# Charge and Grease on One Helical Face: A Minibinder Against an HSP90-like ATPase Domain

Some protein surfaces ask a binder to do two unlike things at once. The site considered here, built mostly from helices, mixes arginines and acids with tyrosines and patches of plain hydrocarbon. A binder must place opposite charges beside the charged groups and apolar side chains over the greasy ones, all from a scaffold of only 64 residues.

The target is a histidine kinase/HSP90-like ATPase domain-containing protein from Catellatospora methionotrophica.

Target sequence: MSSANLQFSVPAGGQGVRAARDAISAAVRQWGFTDPGWVYEICAVTTELVNNAVCHGGGCRGVALSADDASVTVHVTDSSPAEPRQRPGAYGLAIVAAFARAFDTTRLPAGKRVWATMRPCPAIRA

The binder is a small helical protein.

Starting binder sequence: ETRMEMLLDIFRDMRKEYIESGGNEVLKKGLFRFAAVIMPFIKYYGNEDEEDLVEEFEYLLSRI

Here is the predicted structure of the unmutated complex.
């Protein structure tokens, strides 16, 4: 069993979200998760989680990935301890739920970590 | 840039890779799966300014 980790900060703005996508895509492919459709799905999940942190969580404090033999979990930490809220027109967590097999939050002293574990990647290279 | 525009950007990138690959079947299945997840949310929860995004999704799918 091997594990891989990546952690980075996301600059404010749309270019920061795009940079996060590119970093995640490169990392998961380097780790052997090579199904390109799956790679775009984790990019979408990351985009939703980071956008939620920026728009509703007081800013994104960081993004982390952790990998196991079958999949990757995305962790996004923000500055608001408030639970994600359901509101009219707020469907980002539903999109996360459609691509991820599980997601939840963990409260922190000065914020929270929202995480999503992707479905198993269909193609994994040794 | 709105959340929907960001998701459409991801779809466009995937479609570009599909075209450059000469029609990779895994990417084709990925494009349809991605659209099947995203388009209902745009259609149901999107505002009037986002109607063009649905049309763009549908257009891009029709050209696969």
């Amino acid at each position: 069993m091997s594990s891989a980790n990546l952690q980075f900060s996301v600059p404010a703005g749309g270019q920061g979200v795009r940079a996060a996508r590119d970093a995640i895509s490169a990392a998961v492919r380097q780790w052997g998760f090579t199904d390109p459709g799956w790679v775009y799905e984790i990019c979408a999940v990351t985009t939703e989680l980071v956008n939620n942190a920026v728009c509703h969580g007081g800013g994104c404090r960081g993004v982390a990935l952790s990998a196991d033999d079958a999949s990757v979990t995305v962790h996004v930490t923000d500055s608001s301890p408030a639970e994600p809220r359901q509101r009219p027109g707020a469907y980002g967590l539903a999109i996360v739920a459609a691509f991820a097999r599980a997601f939840d939050t963990t409260r922190l002293p000065a914020g929270k970590r929202v995480w999503a574990t992707m479905r198993p990647c269909p193609a994994i290279r040794a | 840039e709105t959340r929907m525009e960001m998701l459409l950007d991801i779809f466009r990138d995937m479609r570009k890779e599909y075209i450059e690959s000469g029609g990779n079947e895994v990417l084709k299945k990925g494009l349809f799966r991605f659209a099947a997840v995203i388009m209902p949310f745009i259609k149901y929860y999107g505002n009037e300014d986002e109607e063009d995004l649905v049309e763009e999704f549908e257009y891009l799918l029709s050209r696969i």

On the target, R18, R21 and R29 supply positive charge, while E41 and E48 supply negative charge. Y40 and Y91 offer aromatic rings, and P36, A44, I95, A98 and F99 offer apolar surface. The starting binder meets them with two helices. In helix 1, R3 pairs with target E48, D13 with R18 and R21, and E17 with R29. In helix 2, R33 pairs with target E41, while F34, V37, I38 and F41 cover apolar ground.

Structures and outcomes alike are computed: each trial reports a predicted shift in binding, not one observed in the laboratory. Every trial changes the incumbent, the best design so far.

## Trial 1: L7→D, R33→D and Y45→I

In our computational screen, L7→D, R33→D and Y45→I together were predicted to weaken binding severely, so the starting design remained the incumbent. In it, L7 on helix 1 lay against target A44 and E48, R33 on helix 2 formed a salt bridge with E41, and Y45, near the end of helix 2, rested on Y91. The model could not place the altered binder reliably, so its new contacts are unknown. A likely reason is charge: D7 and D33 would each put an acid near a target glutamate. The trial cannot apportion the damage among the three changes.

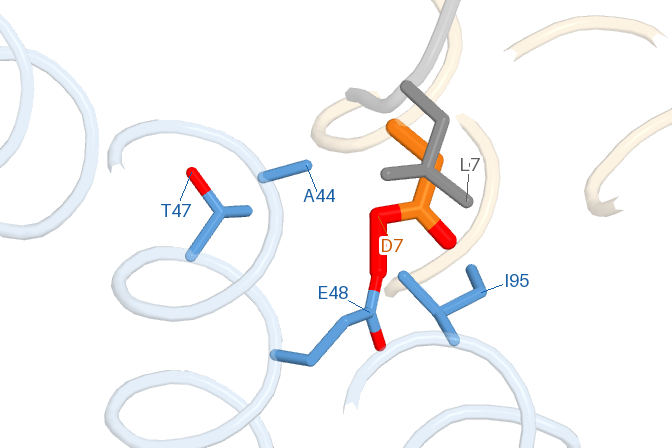
L7→D in close-up, with the old side chain gray, the new one orange and target residues A44, T47, E48 and I95 blue. In every panel, a dashed line is a polar contact in that particular model; only those that persist from model to model count as bonds in the text.

## Trial 2: L7→N, M14→Y and L27→W

In comparison to the incumbent, the binder carrying L7→N, M14→Y and L27→W showed a large predicted loss of affinity, and it was set aside. Before the changes, L7 covered target A44 and E48, M14 on helix 1 touched Y40, and L27 on helix 2 touched P36 and Y40. No dependable arrangement emerged for the new side chains. Asparagine is polar where leucine had been apolar, which may have hurt, but the two bulky aromatic replacements are equally open to suspicion.

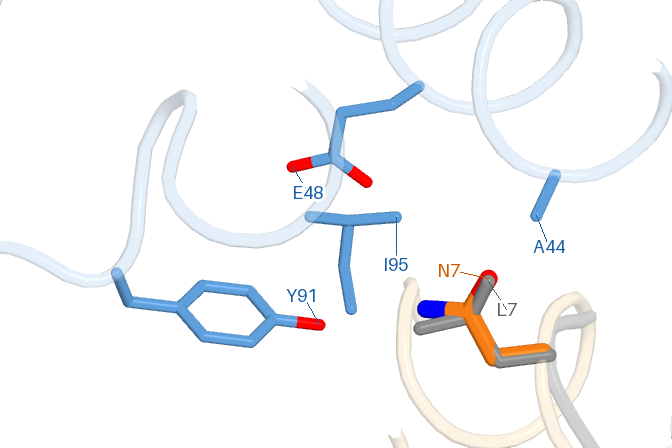
L7→N in close-up, with target residues A44, E48, Y91 and I95.

## Trial 3: M14→E

Effect on affinity, M14→E: predicted beneficial. The change was carried forward, and the starting design plus E14 became the incumbent. Position 14, on helix 1, touched target Y40 as methionine and still did so as glutamate. Elsewhere, L7 moved its contact from A44 to I95, and E17 lost its salt bridge with R29. The contacts therefore do not explain the gain: the local one was kept, and a charged one disappeared.

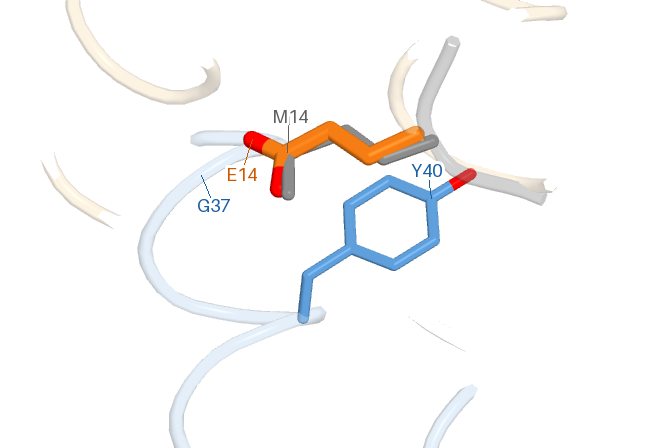
M14→E in close-up, with target residues G37 and Y40.

## Trial 4: R15→F, D49→S and L53→F

Scoring of R15→F, D49→S and L53→F against the target placed the trio far below the incumbent, by prediction, and none was kept. R15 sits on helix 1, D49 near the end of helix 2 and L53 on helix 3. None of them had a steady contact with the target beforehand, and the altered complex could not be modelled with confidence. Lost contacts at these positions thus cannot be the cause. Harm to the binder's own fold is possible, but the trial does not show which change would be responsible.

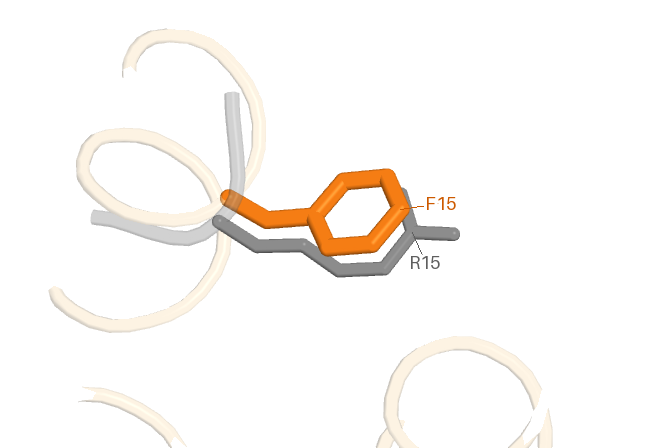
R15→F in close-up, laid onto the earlier design's pose; no target residue is close enough to be drawn.

## Trial 5: D9→N, V37→L and I38→L

Taken together, D9→N, V37→L and I38→L may well bind the target much less tightly than the incumbent, which was retained. In the incumbent, D9 on helix 1 formed salt bridges with target R18 and R21. On helix 2, V37 lay against A98 and F99, and I38 made light contact with I95. The variant's pose was too uncertain to read. Asparagine is neutral, so the loss of D9's charge beside two arginines is a plausible contributor. The leucines alter shape while staying apolar, and their share remains unknown.

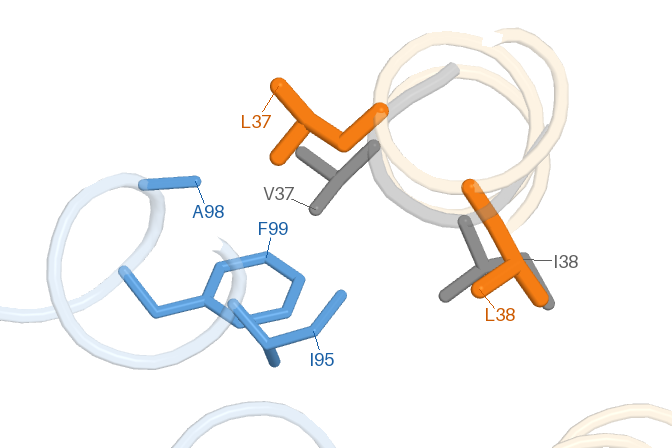
V37→L and I38→L in close-up, laid onto the earlier design's pose, with target residues I95, A98 and F99.

## Trial 6: M4→V, V26→L and E58→Y

The short version for M4→V, V26→L and E58→Y: likely better binding. All three joined E14 in a new incumbent. Position 4, on helix 1, had only grazed target Y91 as methionine and made no steady contact as valine. Position 26, on helix 2, touched P36 both before and after. Position 58, on helix 3, stood clear of the target throughout. Elsewhere, Y44 gained a contact with Y91, while R3 lost one with Y91, R33 one with R119 and F41 one with A94. Leucine is larger than valine and might cover P36 better, but no single change can claim the credit.

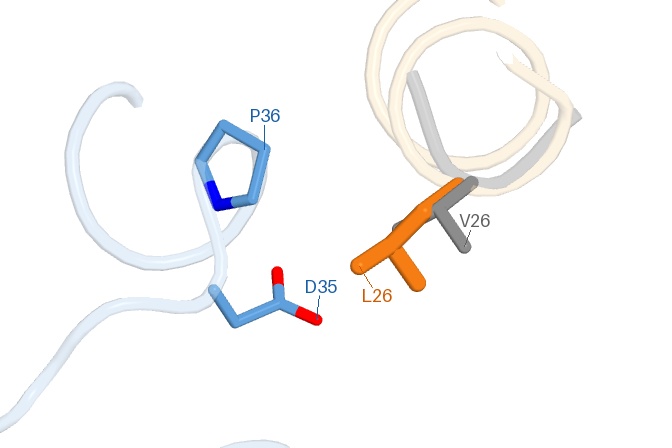
V26→L in close-up, with target residues D35 and P36.

## Trial 7: R15→F

In our computational screen, R15→F alone was predicted to leave binding essentially unchanged, and the incumbent was kept. Position 15, on helix 1, had no steady target contact as either arginine or phenylalanine. Farther off, R33 regained contact with target R119 and M6 lost contact with V17. A residue facing away from the target can plausibly change character at little cost to binding. This result also makes R15→F a less likely culprit in Trial 4, though the incumbent had changed in between.

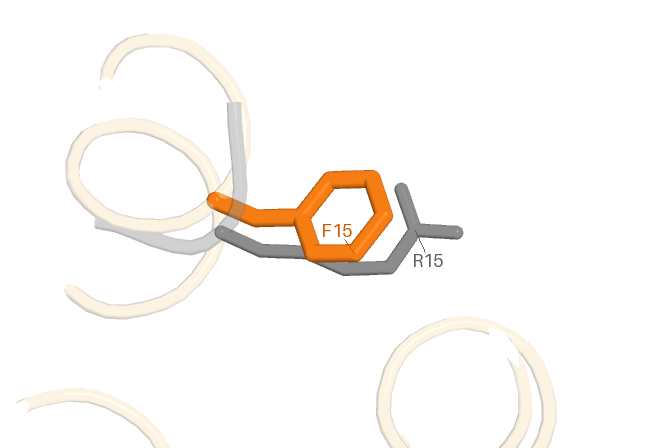
R15→F in close-up; no target residue is close enough to be drawn.

## Trial 8: N24→D

In comparison to the incumbent, the binder carrying N24→D showed almost no predicted change in affinity, and it was not adopted. N24 lies in the loop between helices 1 and 2, without a steady target contact, and D24 had none either. D13 lost its packing against target Y40, and V37 its contact with A98. Since the new negative charge met no target residue, a small effect is unsurprising.

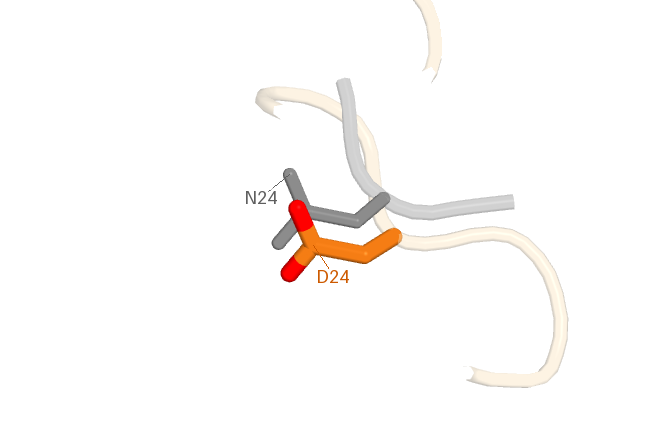
N24→D in close-up; no target residue is close enough to be drawn.

## Trial 9: I38→F

Effect on affinity, I38→F: strongly detrimental, by prediction. The incumbent kept I38, which sits on helix 2 and only lightly touched target I95. With phenylalanine there, the model offered no pose worth trusting. The likeliest reason is size: phenylalanine is just as apolar as isoleucine but bulkier, and the space near I95 may not admit it. A light contact, then, need not mean a tolerant position.

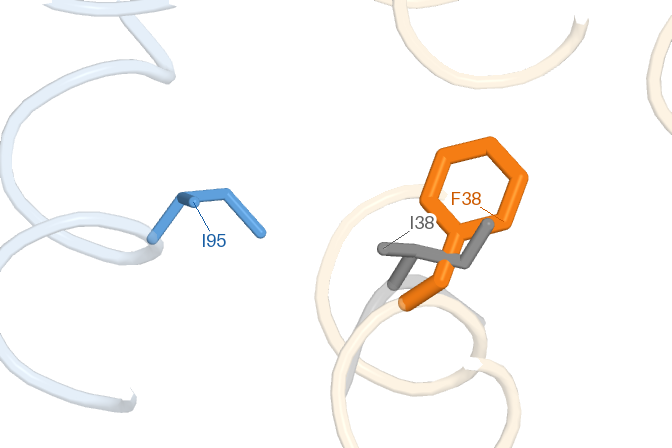
I38→F in close-up, with target residue I95.

## Trial 10: D49→S

Scoring of D49→S against the target placed it about level with the incumbent, again a prediction, and the incumbent stayed. Position 49, near the end of helix 2, made no steady target contact as aspartate or as serine. Other contacts shifted: R3 gained Y91 and I38 gained F99, while V37 lost A98, and F41 and Y44 both lost Y91. Gains and losses may have roughly balanced. With R15→F also neutral alone, suspicion for Trial 4 leans toward L53→F, or toward the combination.

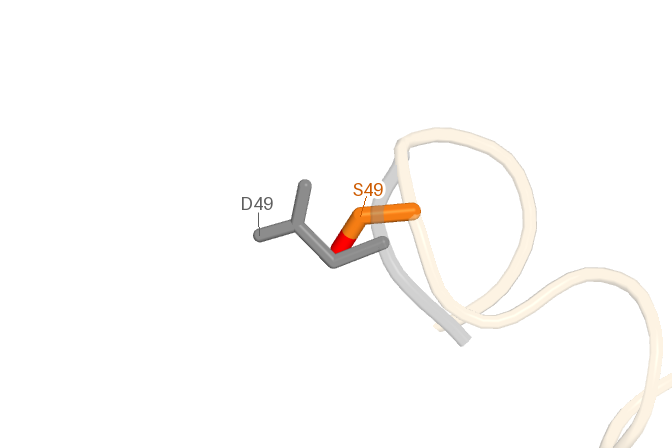
D49→S in close-up; no target residue is close enough to be drawn.

## Trial 11: E17→D

Taken alone, the E17→D variant may well bind the target less tightly than the incumbent, which therefore kept E17. This helix 1 residue formed a hydrogen bond with target Y40, and D17 still formed one. V37 lost its contact with A98 and F41 its contact with Y91, but both losses also occurred in Trial 10 without a net penalty. Aspartate has the same charge and a shorter side chain, so reduced reach is a possible reason, though the contacts do not prove it.

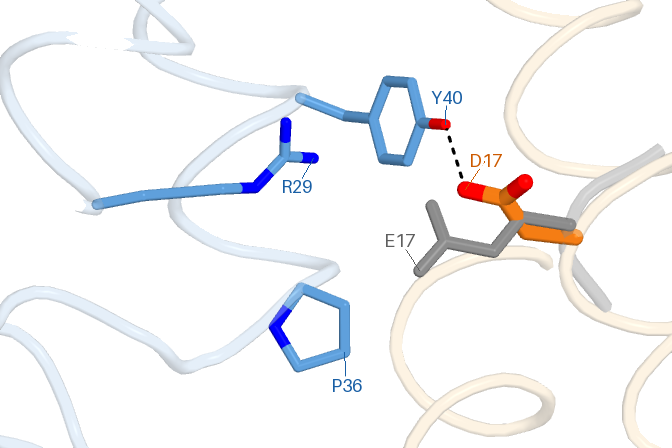
E17→D in close-up, with target residues R29, P36 and Y40.

## Trial 12: D13→N

The short version for D13→N: likely much worse binding. D13 was retained. On helix 1, it formed a salt bridge with target R21, packed against Y40 and made a hydrogen bond to Y40 through its own backbone. No reliable pose was found for N13. Asparagine is nearly the same size as aspartate but carries no charge, so the lost attraction to R21 is the natural explanation.

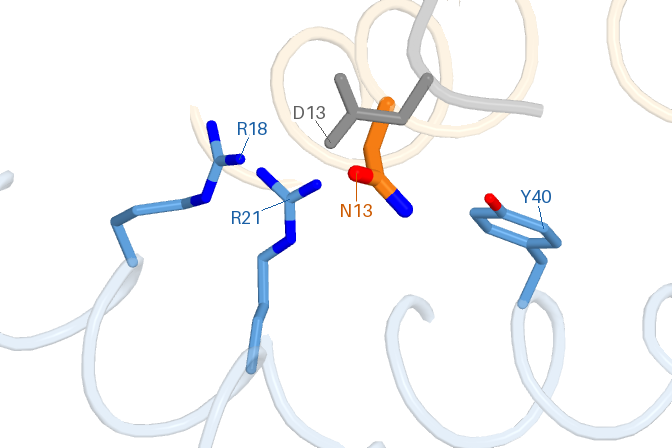
D13→N in close-up, laid onto the earlier design's pose, with target residues R18, R21 and Y40.

## Trial 13: E14→M

In our computational screen, E14→M was predicted to leave binding about the same, and the incumbent kept its glutamate. This change reversed Trial 3 in a binder that now also carried V4, L26 and Y58. Both side chains touched target Y40, and the only other shift was M6 losing V17. The shared contact with Y40 may explain why either residue served here. The benefit of E14 seen earlier appears to depend on the rest of the sequence.

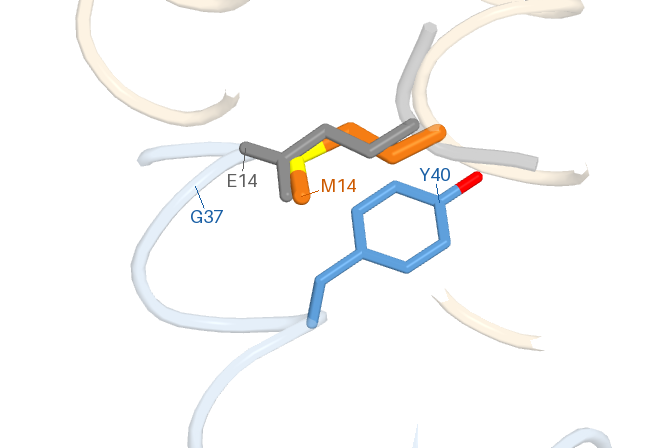
E14→M in close-up, with target residues G37 and Y40.

## Trial 14: I19→V, I38→F and G46→A

In comparison to the incumbent, the binder carrying I19→V, I38→F and G46→A showed a large predicted loss of affinity, and all three changes were dropped. I19 on helix 1 and G46 at the end of helix 2 had no steady target contact, while I38 lightly touched I95. The variant could not be placed with confidence. F38 alone had already been predicted to be severely harmful, so its bulk is probably enough to account for the result. The effects of V19 and A46 stay hidden.

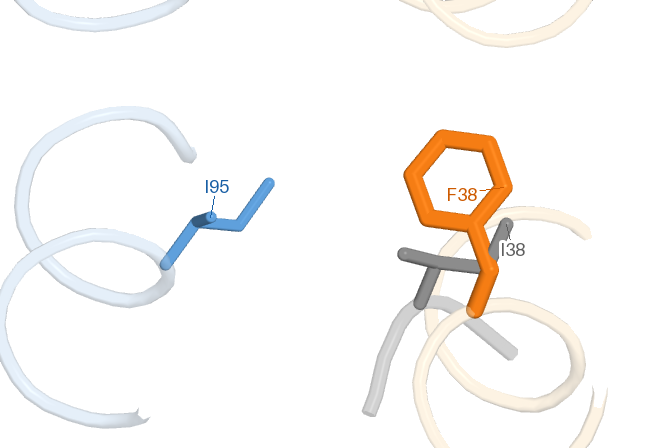
I38→F in close-up, with target residue I95.

## Trial 15: M6→R

Effect on affinity, M6→R: strongly detrimental, as predicted, so M6 stayed in the incumbent. On helix 1, M6 packed against target V17 and T47. The model found no convincing pose with arginine in its place. Arginine is longer and charged, and it probably suits the apolar side of V17 poorly. Losing the V17 contact is not sufficient explanation, because Trials 7 and 13 lost it without a clear penalty.

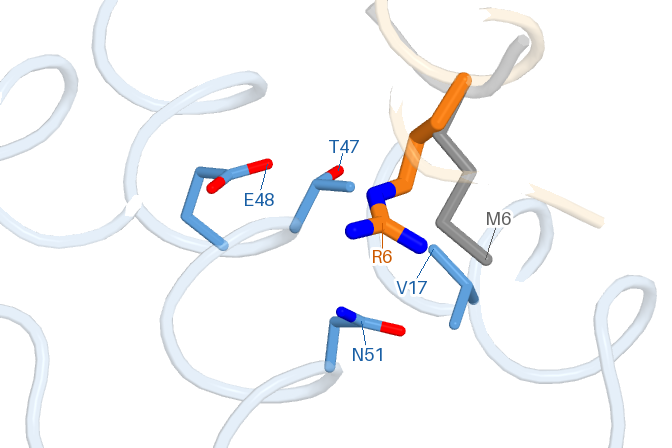
M6→R in close-up, laid onto the earlier design's pose, with target residues V17, T47, E48 and N51.

## Trial 16: A35→G, L53→F and I64→V

Scoring of A35→G, L53→F and I64→V against the target placed the trio far below the incumbent, a predicted failure that left the incumbent in place. A35 lies on helix 2, L53 on helix 3 and I64 at the chain's end. None had a steady target contact before or after, and no interface contact was seen to change, so the contacts leave the drop unexplained. L53→F is the one change shared with Trial 4, which deepens suspicion without proving it.

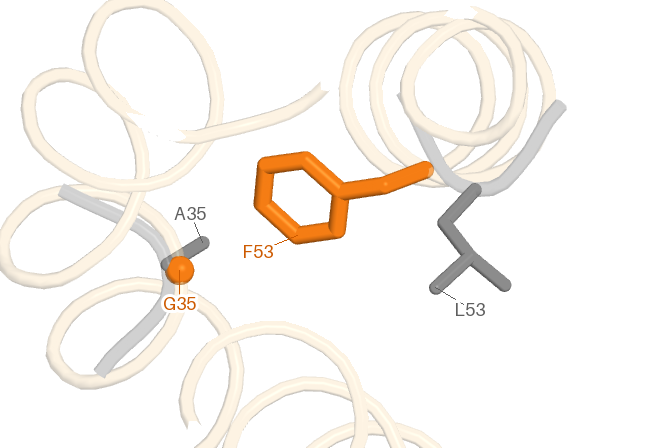
A35→G and L53→F in close-up; no target residue is close enough to be drawn.

## Trial 17: E20→A, F32→L and A35→G

Taken together, E20→A, F32→L and A35→G may well bind the target about as tightly as the incumbent, which was not replaced. E20 is on helix 1, F32 and A35 on helix 2, and none steadily touched the target in either form. M6 again lost V17. Distance from the target plausibly explains the small net effect. G35 was evidently tolerable in this setting, which shifts suspicion for Trial 16 further toward F53 or V64.

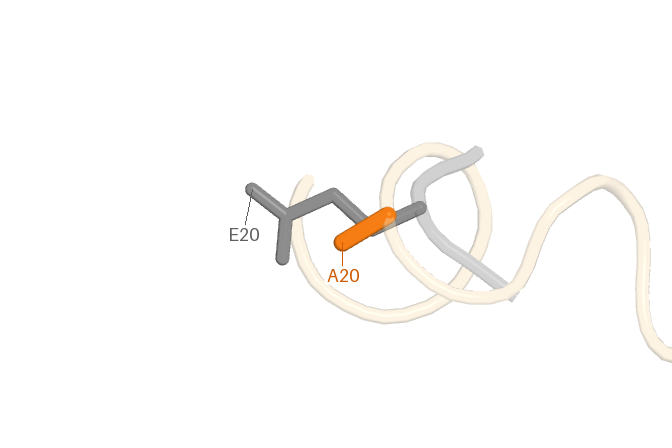
E20→A in close-up; no target residue is close enough to be drawn.

## Trial 18: R3→Y, D9→E and F34→L

The short version for R3→Y, D9→E and F34→L: likely much worse binding. The incumbent stood. Its R3 formed a salt bridge with target E48 and packed against N51, D9 formed salt bridges with R18 and R21, and F34 on helix 2 covered A44 and F99. The variant's pose was unreliable. Y3 lacks the positive charge that paired with E48, a plausible source of loss. E9 keeps its charge and L34 stays apolar, so their parts are harder to judge.

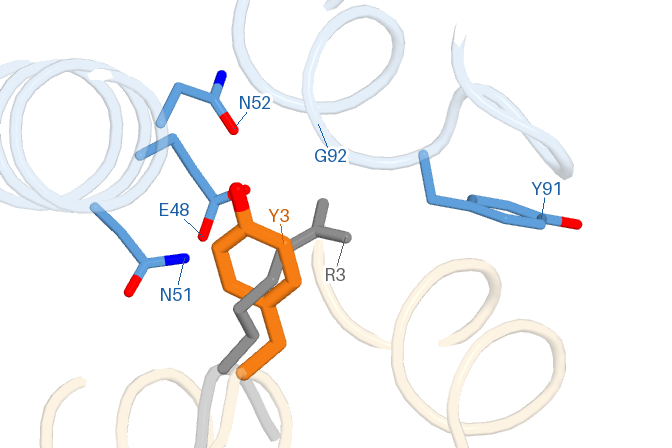
R3→Y in close-up, laid onto the earlier design's pose, with target residues E48, N51, N52, Y91 and G92.

## The best design

The overall best was the incumbent set in Trial 6, which carries M4→V, M14→E, V26→L and E58→Y. It was predicted to bind far better than the starting design, with a confidently modelled interface.

Final binder sequence: ETRVEMLLDIFRDERKEYIESGGNELLKKGLFRFAAVIMPFIKYYGNEDEEDLVEEFYYLLSRI

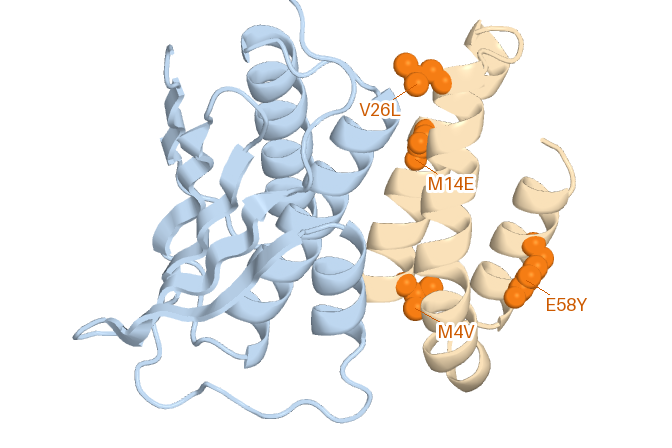
The whole final complex, with the target pale blue, the binder pale orange and the side chains that differ from the start shown as orange spheres.

## What this target wants from a binder

The predictions favor acids on helix 1 facing the target's arginines. D13 has the clearest support, since removing its charge alone was severely harmful. D9 plays a similar role opposite R18 and R21, but it was tested only in company. At position 17, glutamate was favored over the shorter aspartate.

They also favor positive charge where the target is acidic: R3 opposite E48, and R33 opposite E41. Both replacements came within harmful groups, so this lesson rests partly on charge complementarity.

Between the charges, the binder needs apolar side chains of the right size. M6 should not become arginine, and I38 should not become phenylalanine. L7, F34 and V37 are best left as they are, though no trial isolated them. L26 and L27 suit P36, while F41, Y44 and Y45 gather around Y91.

Position 14 accepted glutamate or methionine in the final setting. R15, N24 and D49, away from the target, each tolerated the one change tried alone. Distance is no guarantee, however: L53→F appeared in two severely weakened groups and is best avoided until tested by itself.